# Binder substitutions against a clostridial DUF2442 protein

The target was a DUF2442 domain-containing protein from Clostridia.

Target sequence: MEYYPEVVQVIPTEDYKVYIYFDDGSIKLFDASSLLEKGEFQRLKDKKFFMERCTVLNGTLAWDVSGNYDETTCLDLDPIVLYETCPEVQEPTWLFEKIENEFRQKINKEGAI

Starting binder: QNPYEANLSPEAKAFLARLTVAVRRGEPLSDYVDEMVEVFKKMSGEQRLNALRVLLDDNREYPHRAEDISRLFHEAYDRAQ

Modelled complex:
């Protein structure tokens, strides 16, 4: 069966990035700053709206315009485009552990001397 | 409260707080290298590791900045030798 991407979770950040969790377990990073000059998406320039209304609607990354999770009025993005074009990223916990371990190893080499 | 802060000086804690703001705002962390080097010169290896742990924990919601944090710490370490 051909995979049809479905977004199951989104996590926005104050620097206009969005972590997008797909149902196949992959995580993609979307740069929402690319939308800020594009018509109806210019509303995302309001960082409070960007952060607070970011959610999953219509099975994809969306912003809830109405505040009532109304799928007909939200600002949403094509999940196939998101899946195909956004770079994949590592699980956050694993990444932090890796970074800490690498630095610890560097310090331990110094201490050995 | 972050458990790794216990052996960090007030100066180190204040600098880490400034870094947290910079990380969240998307600022280039290369601007903080010179100051990080001076902070590191006053720290043990264990304190430097604890400082990394504090910064990563405070910015758990910003994993896309984690490689920038790592790069800052490695460069400051190398220059503080």
């Amino acid at each position: 069966m051909e995979y049809y991407p479905e977004v199951v979770q989104v996590i926005p950040t104050e620097d206009y990035k969005v972590y997008i969790y797909f149902d196949d377990g992959s995580i993609k990073l979307f740069d929402a700053s690319s939308l800020l000059e594009k018509g109806e998406f210019q509303r995302l320039k309001d960082k409070k709206f960007f952060m607070e209304r970011c959610t999953v609607l219509n099975g994809t990354l969306a912003w809830d315009v109405s505040g009532n999770y109304d799928e007909t009025t939200c600002l949403d993005l094509d999940p196939i485009v998101l899946y195909e074009t956004c770079p994949e990223v590592q699980e956050p916990t694993w990444l932090f552990e890796k970074i800490e371990n690498e630095f610890r190893q560097k310090i331990n080499k110094e201490g050995a001397i | 409260q972050n458990p790794y802060e216990a052996n960090l000086s007030p100066e180190a804690k204040a600098f880490l707080a400034r870094l947290t703001v910079a990380v969240r705002r998307g600022e280039p962390l290369s601007d903080y290298v010179d100051e990080m080097v001076e902070v590191f010169k006053k720290m043990s290896g264990e304190q430097r590791l604890n400082a990394l742990r504090v910064l990563l924990d405070d910015n758990r919601e910003y994993p896309h900045r984690a490689e920038d944090i790592s790069r800052l710490f490695h460069e400051a370490y190398d220059r503080a030798q």

All structures and outcomes described here were predicted by computation, and none was measured experimentally.

## Binder helix 4 and its surroundings

The first trial changed the binder's leucine 49 to phenylalanine and proline 63 to glutamate, and the predicted effect on affinity was detrimental. In helix 3, Phe49 kept leucine's contact with target Arg104 and added Glu100 and Ile107. At the start of helix 4, Glu63 left target Tyr19 and hydrogen-bonded to the backbone of Leu95, while binder His74 lost its hydrogen bond to target Lys106. Neither substitution could be blamed individually.

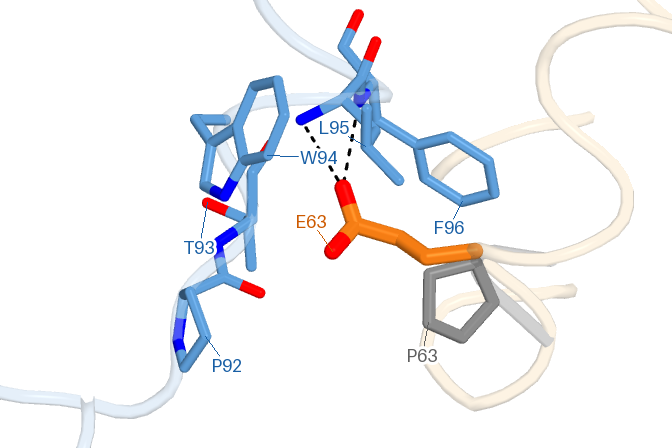
Proline 63 to glutamate near target Pro92 to Phe96, with the old binder overlaid on the new pose (old side chain gray, new orange, target residues blue). Only one of the repeated predictions is pictured each time, with dashes for its possible hydrogen bonds; some don't hold up in repeat predictions, and the text doesn't count them.

When alanine 66 to arginine and glutamate 67 to isoleucine were introduced, predicted affinity fell sharply. Ala66 had rested against target Leu95 and Phe96, whereas Glu67 only grazed the surface. The variant could not be placed reliably, perhaps because arginine was too large for alanine's hydrophobic niche.

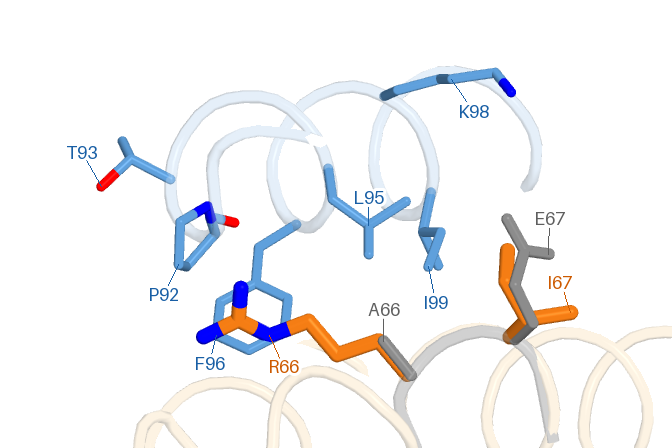
Alanine 66 to arginine and glutamate 67 to isoleucine, overlaid on the earlier pose near target Leu95, Phe96 and Ile99.

For arginine 24 to histidine with phenylalanine 73 to tryptophan, the prediction was much weaker binding. Arg24, in helix 1, had been peripheral, but Phe73 lay against target Phe103. A larger ring may have crowded that aromatic contact, although no dependable pose emerged to show it.

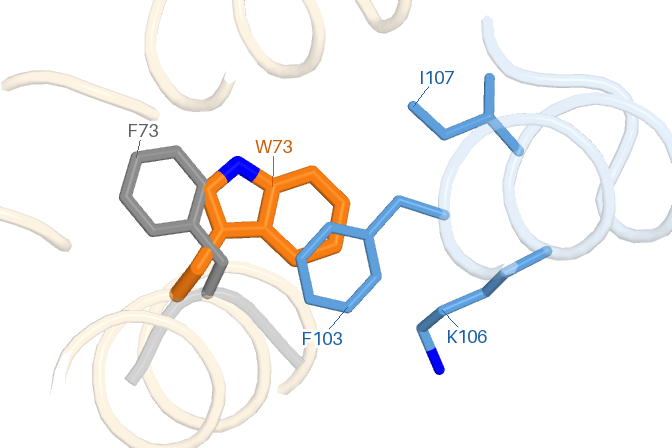
Phenylalanine 73 to tryptophan beside target Phe103, Lys106 and Ile107.

With arginine 65 to alanine and glutamine 81 to leucine, the modelled complex seemed far more loosely bound. The original residues had only brushed target Asp15 and Glu110, respectively. Such marginal contacts did not explain the loss, and the new pose was uncertain.

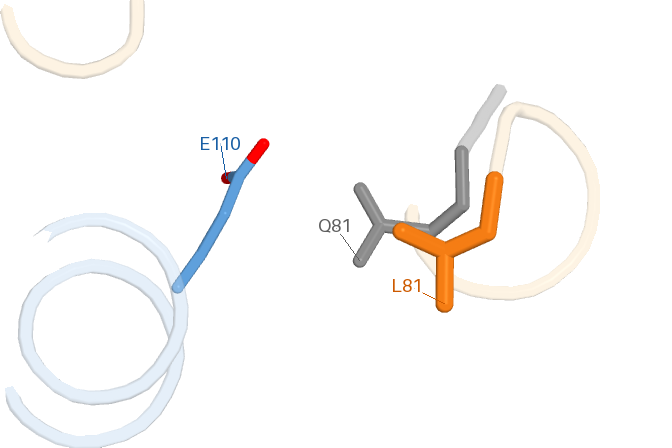
Glutamine 81 to leucine, overlaid on the earlier pose near target Glu110.

Should the binder carry arginine 60 to methionine and histidine 74 to isoleucine, its affinity was expected to fall. Arg60, in the loop before helix 4, had touched target Phe96, and His74 had met target Phe103 and Lys106. Isoleucine could not supply histidine's side-chain hydrogen bond to Lys106, but the variant's placement was too doubtful to interpret.

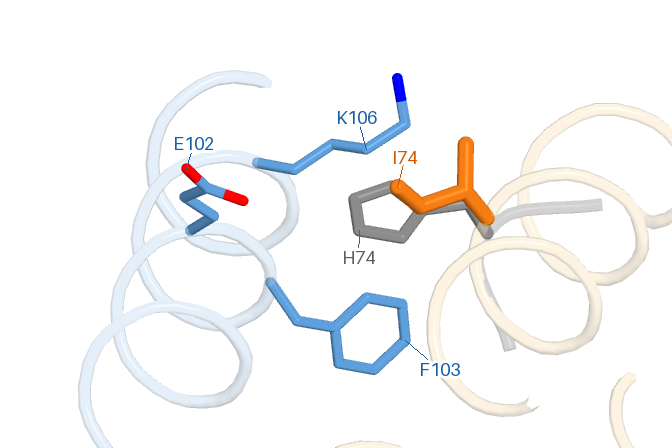
Histidine 74 to isoleucine beside target Glu102, Phe103 and Lys106.

As a variant of the running best, arginine 24 to tyrosine with serine 70 to methionine was a much weaker predicted binder. Ser70 had sat against target Ile99, where a long side chain may have lacked room. No trustworthy pose was found, and the substitution at position 24 could also have contributed.

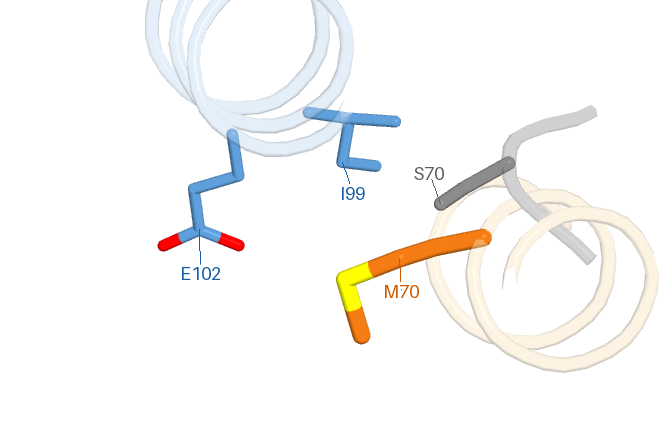
Serine 70 to methionine beside target Ile99 and Glu102.

## Binder helix 3 and the following loop

The predicted effect of leucine 52 to asparagine with leucine 56 to phenylalanine was strongly detrimental. Leu52 had covered target Ile99 and Phe103, and Leu56 had met target Phe96. A polar amide plausibly suited this hydrophobic patch poorly, though the variant's position remained unresolved.

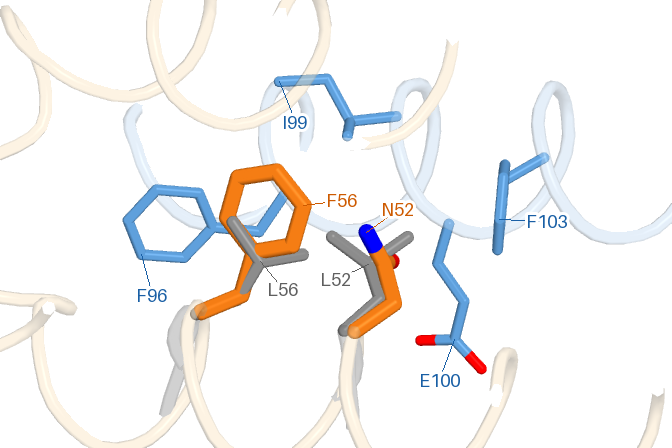
Leucine 52 to asparagine and leucine 56 to phenylalanine, overlaid on the earlier pose near target Phe96, Ile99 and Phe103.

When arginine 60 to methionine was introduced alone, predicted affinity fell steeply, again without a reliable pose. This substitution was therefore harmful by itself, possibly because methionine did not reproduce arginine's fit against target Phe96. The starting design remained the running best.

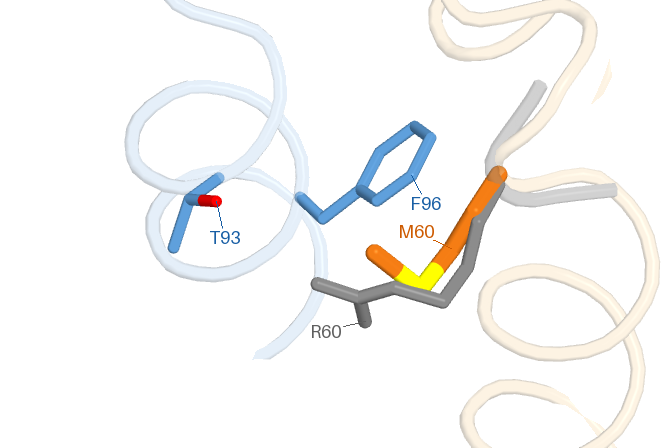
Arginine 60 to methionine, overlaid on the earlier pose near target Thr93 and Phe96.

## Along binder helices 3 and 4

For proline 63 to serine with tyrosine 77 to phenylalanine, the prediction was stronger binding, and both were carried forward. Ser63 stayed against target Pro92 and Phe96 and hydrogen-bonded to Tyr19 through its backbone and side chain, using donors that proline lacks. Phe77 kept tyrosine's contacts with target Phe103, Lys106, Ile107 and Glu110, so the hydroxyl appeared dispensable. Binder Arg24 also gained a backbone hydrogen bond with target Asp15, and binder Leu56 reached target Ile99. The credit belonged to the pair.

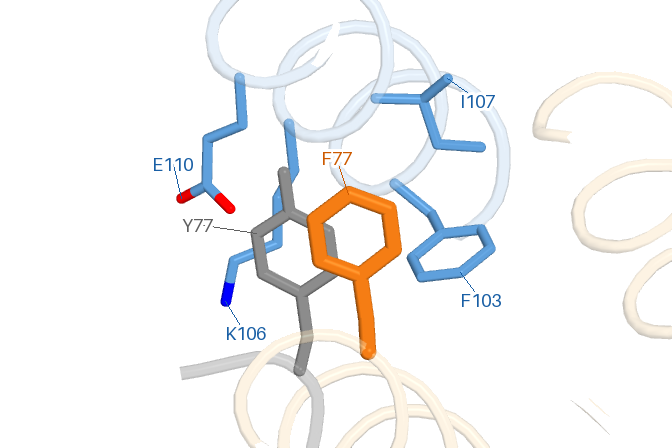
Tyrosine 77 to phenylalanine among target Phe103, Lys106, Ile107 and Glu110.

With leucine 49 to valine, the modelled complex seemed about as tightly bound. Valine retained target Arg104 and also touched Glu100 and Phe103, suggesting that a smaller aliphatic residue sufficed. The running best was unchanged.

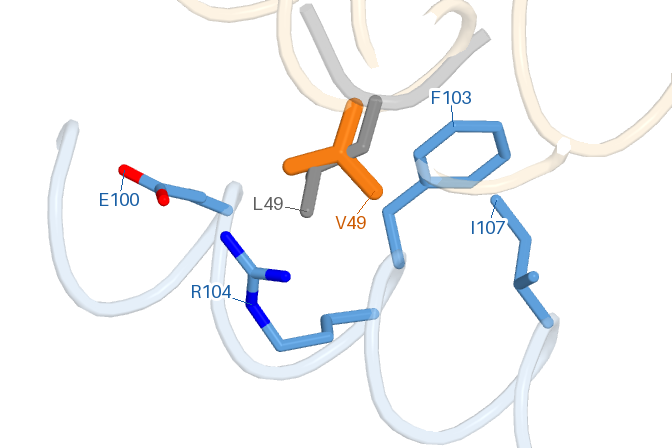
Leucine 49 to valine beside target Glu100, Phe103 and Arg104.

Should the binder carry glutamate 67 to leucine, its affinity was expected to rise greatly, and this variant became the running best. Glutamate had merely skimmed target Leu95 and Ile99. In a shifted pose, leucine lay against Gln9 and Ile11 on a target strand and made a backbone hydrogen bond to Gln9. Binder Ser63 now hydrogen-bonded to target Gln9 and Glu91, and binder His64 met target Tyr21. Exchanging a charge for a hydrophobic side chain probably favored this arrangement, despite the loss of the contacts that binder Arg24, Leu56 and Arg60 had made with target Asp15, Ile99 and Phe96, respectively.

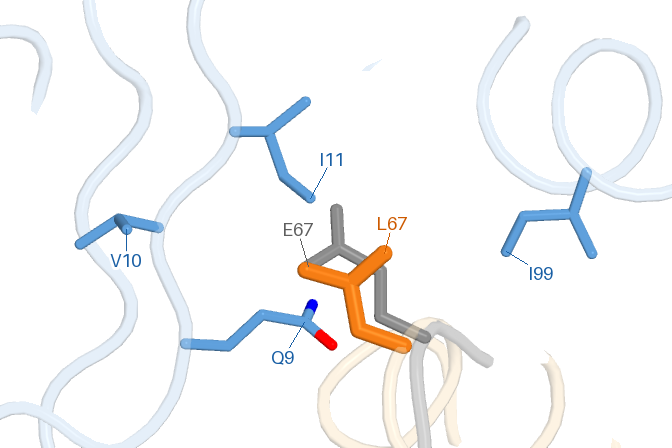
Glutamate 67 to leucine near target Gln9, Val10 and Ile11, with the old binder overlaid on the new pose.

As a variant of the running best, serine 63 to arginine with phenylalanine 77 to tyrosine was a far weaker predicted binder. Arg63 replaced serine's hydrogen bond to target Glu91 with a salt bridge, while Tyr77 touched the same residues as phenylalanine. Arginine may have been too bulky, but the restored hydroxyl could not be excluded as a cause.

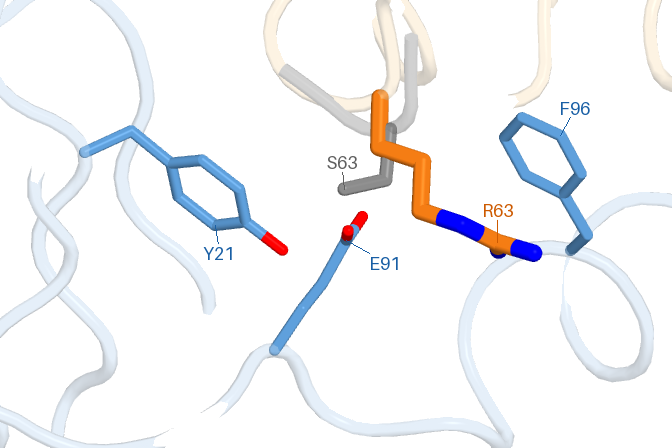
Serine 63 to arginine near target Tyr21, Glu91 and Phe96.

The predicted effect of tyrosine 62 to arginine was strongly detrimental. In the running best this loop tyrosine only grazed target Phe96, and arginine found no lasting partner. Binder Ala66, however, lost a backbone hydrogen bond to target Gln9, suggesting that Tyr62 had helped to position the start of helix 4.

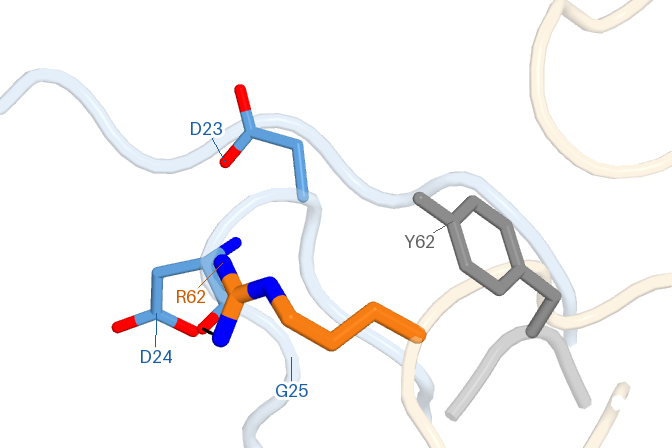
Tyrosine 62 to arginine near target Asp23, Asp24 and Gly25, with the old binder overlaid on the new pose.

## The target helix bearing Phe96 and Phe103

When leucine 52 to phenylalanine and aspartate 78 to arginine were introduced, predicted affinity held, and neither was retained. Phe52 extended leucine's contact with target Phe103 to Ile99 and Glu100, whereas Arg78 gave up aspartate's salt bridge to target Lys106. A gain and a loss may have cancelled, or both may have mattered little.

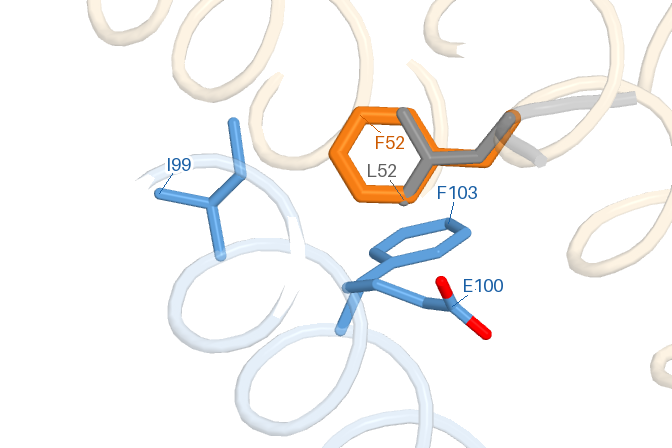
Leucine 52 to phenylalanine beside target Ile99, Glu100 and Phe103.

For arginine 48 to methionine, predicted binding was essentially flat, leaving the running best in place. Methionine preserved the contact with target Phe103 and added Ile113, which suggested that arginine's hydrocarbon stem mattered more than its charge.

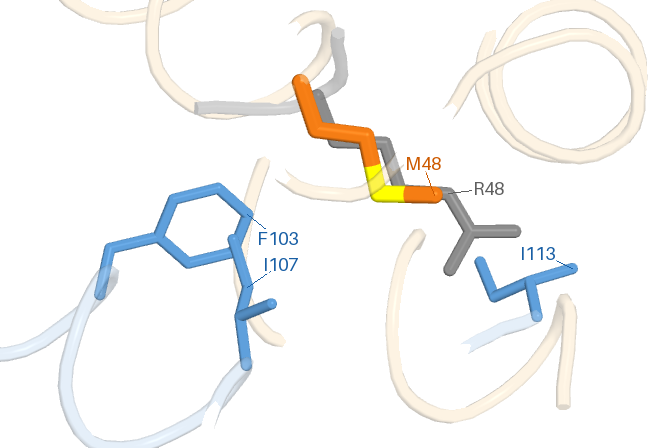
Arginine 48 to methionine near target Phe103, Ile107 and Ile113.

With leucine 56 to isoleucine and aspartate 57 to glutamate, the modelled complex seemed more tightly bound, and both were carried forward. Ile56 met target Phe96 as leucine had, and neither acid at position 57 held a persistent target contact. The contacts thus left the gain unexplained.

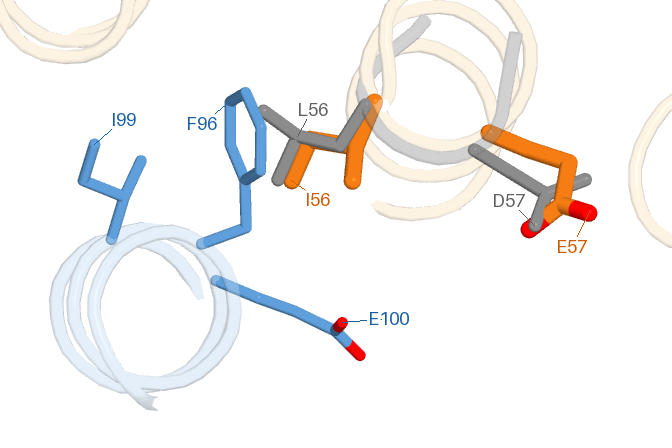
Leucine 56 to isoleucine and aspartate 57 to glutamate near target Phe96, Ile99 and Glu100.

## The ends of binder helix 4

Should the binder carry serine 63 to lysine and alanine 66 to serine, its affinity was expected to fall markedly. Lys63 formed a salt bridge with target Glu91 and Ser66 added a hydrogen bond to target Gln9, but binder His64 lost target Tyr21. As with arginine, a long basic residue at position 63 may have fitted poorly, although burying a hydroxyl beside target Leu95 and Phe96 could also have been costly.

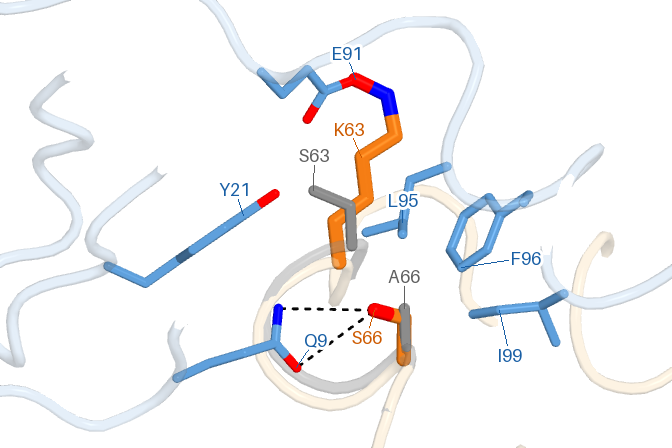
Serine 63 to lysine and alanine 66 to serine near target Gln9, Glu91, Leu95 and Phe96.

As a variant of the running best, histidine 64 to isoleucine was a much weaker predicted binder. Isoleucine left target Tyr21, touching Phe96 and making a backbone hydrogen bond to Glu91 instead. These contacts apparently could not replace the histidine ring against tyrosine.

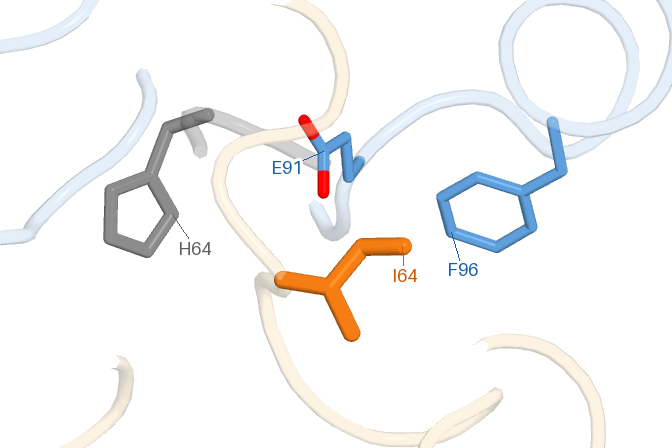
Histidine 64 to isoleucine near target Glu91 and Phe96, with the old binder overlaid on the new pose.

The predicted effect of leucine 67 to glutamate with phenylalanine 77 to tryptophan was strongly detrimental, and no credible pose remained. Restoring glutamate removed the leucine that had lain against target Gln9 and Ile11, which could have accounted for the loss without any harm from tryptophan.

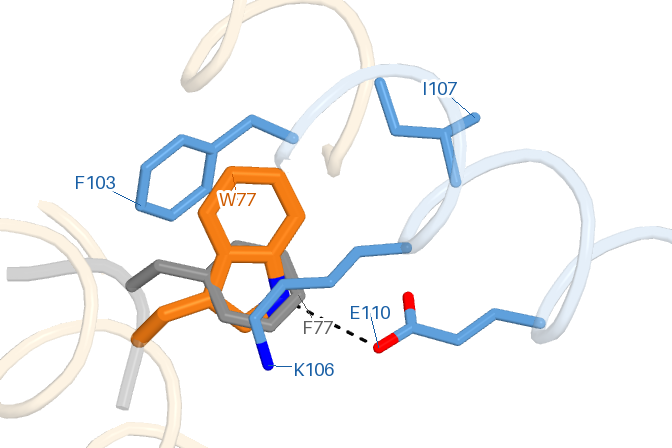
Phenylalanine 77 to tryptophan among target Phe103, Lys106, Ile107 and Glu110.

## The assembled interface

The best design overall combined leucine 56 to isoleucine, aspartate 57 to glutamate, proline 63 to serine, glutamate 67 to leucine and tyrosine 77 to phenylalanine. It was predicted to bind far more strongly than the starting design, through a confidently modelled interface.

Final binder: QNPYEANLSPEAKAFLARLTVAVRRGEPLSDYVDEMVEVFKKMSGEQRLNALRVLIEDNREYSHRALDISRLFHEAFDRAQ

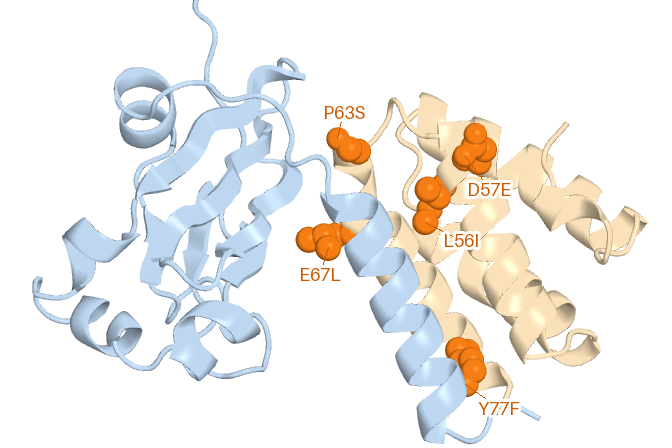
The whole final complex, with the target pale blue, the binder pale orange and the side chains that differ from the start as orange spheres.

The predictions favored a binder that covered the target's hydrophobic helix face while reaching the strand at Gln9 and Ile11. The clearest preference was for leucine over glutamate at binder position 67. Nearby, they favored His64 against target Tyr21, Tyr62 in the loop and, on evidence from paired substitutions, small residues at positions 63, 66 and 70, with Ser63 hydrogen-bonding to target Gln9 and Glu91.

Target Phe103 was surrounded by binder Phe40, Arg48, Leu52, Phe73, His74 and Phe77, and target Phe96 was met by binder Ile56, Ser63 and Ala66. Salt bridges joined binder Arg53 to target Glu100 and binder Asp78 to target Lys106. Positions 48 and 49 tolerated methionine and valine, respectively.

The predictions argued directly against arginine at binder position 62, isoleucine at 64 and, in the starting pose, methionine at 60. Less certainly, they discouraged long charged residues at 63, added bulk at 66, 70 or 73, and a polar residue at 52.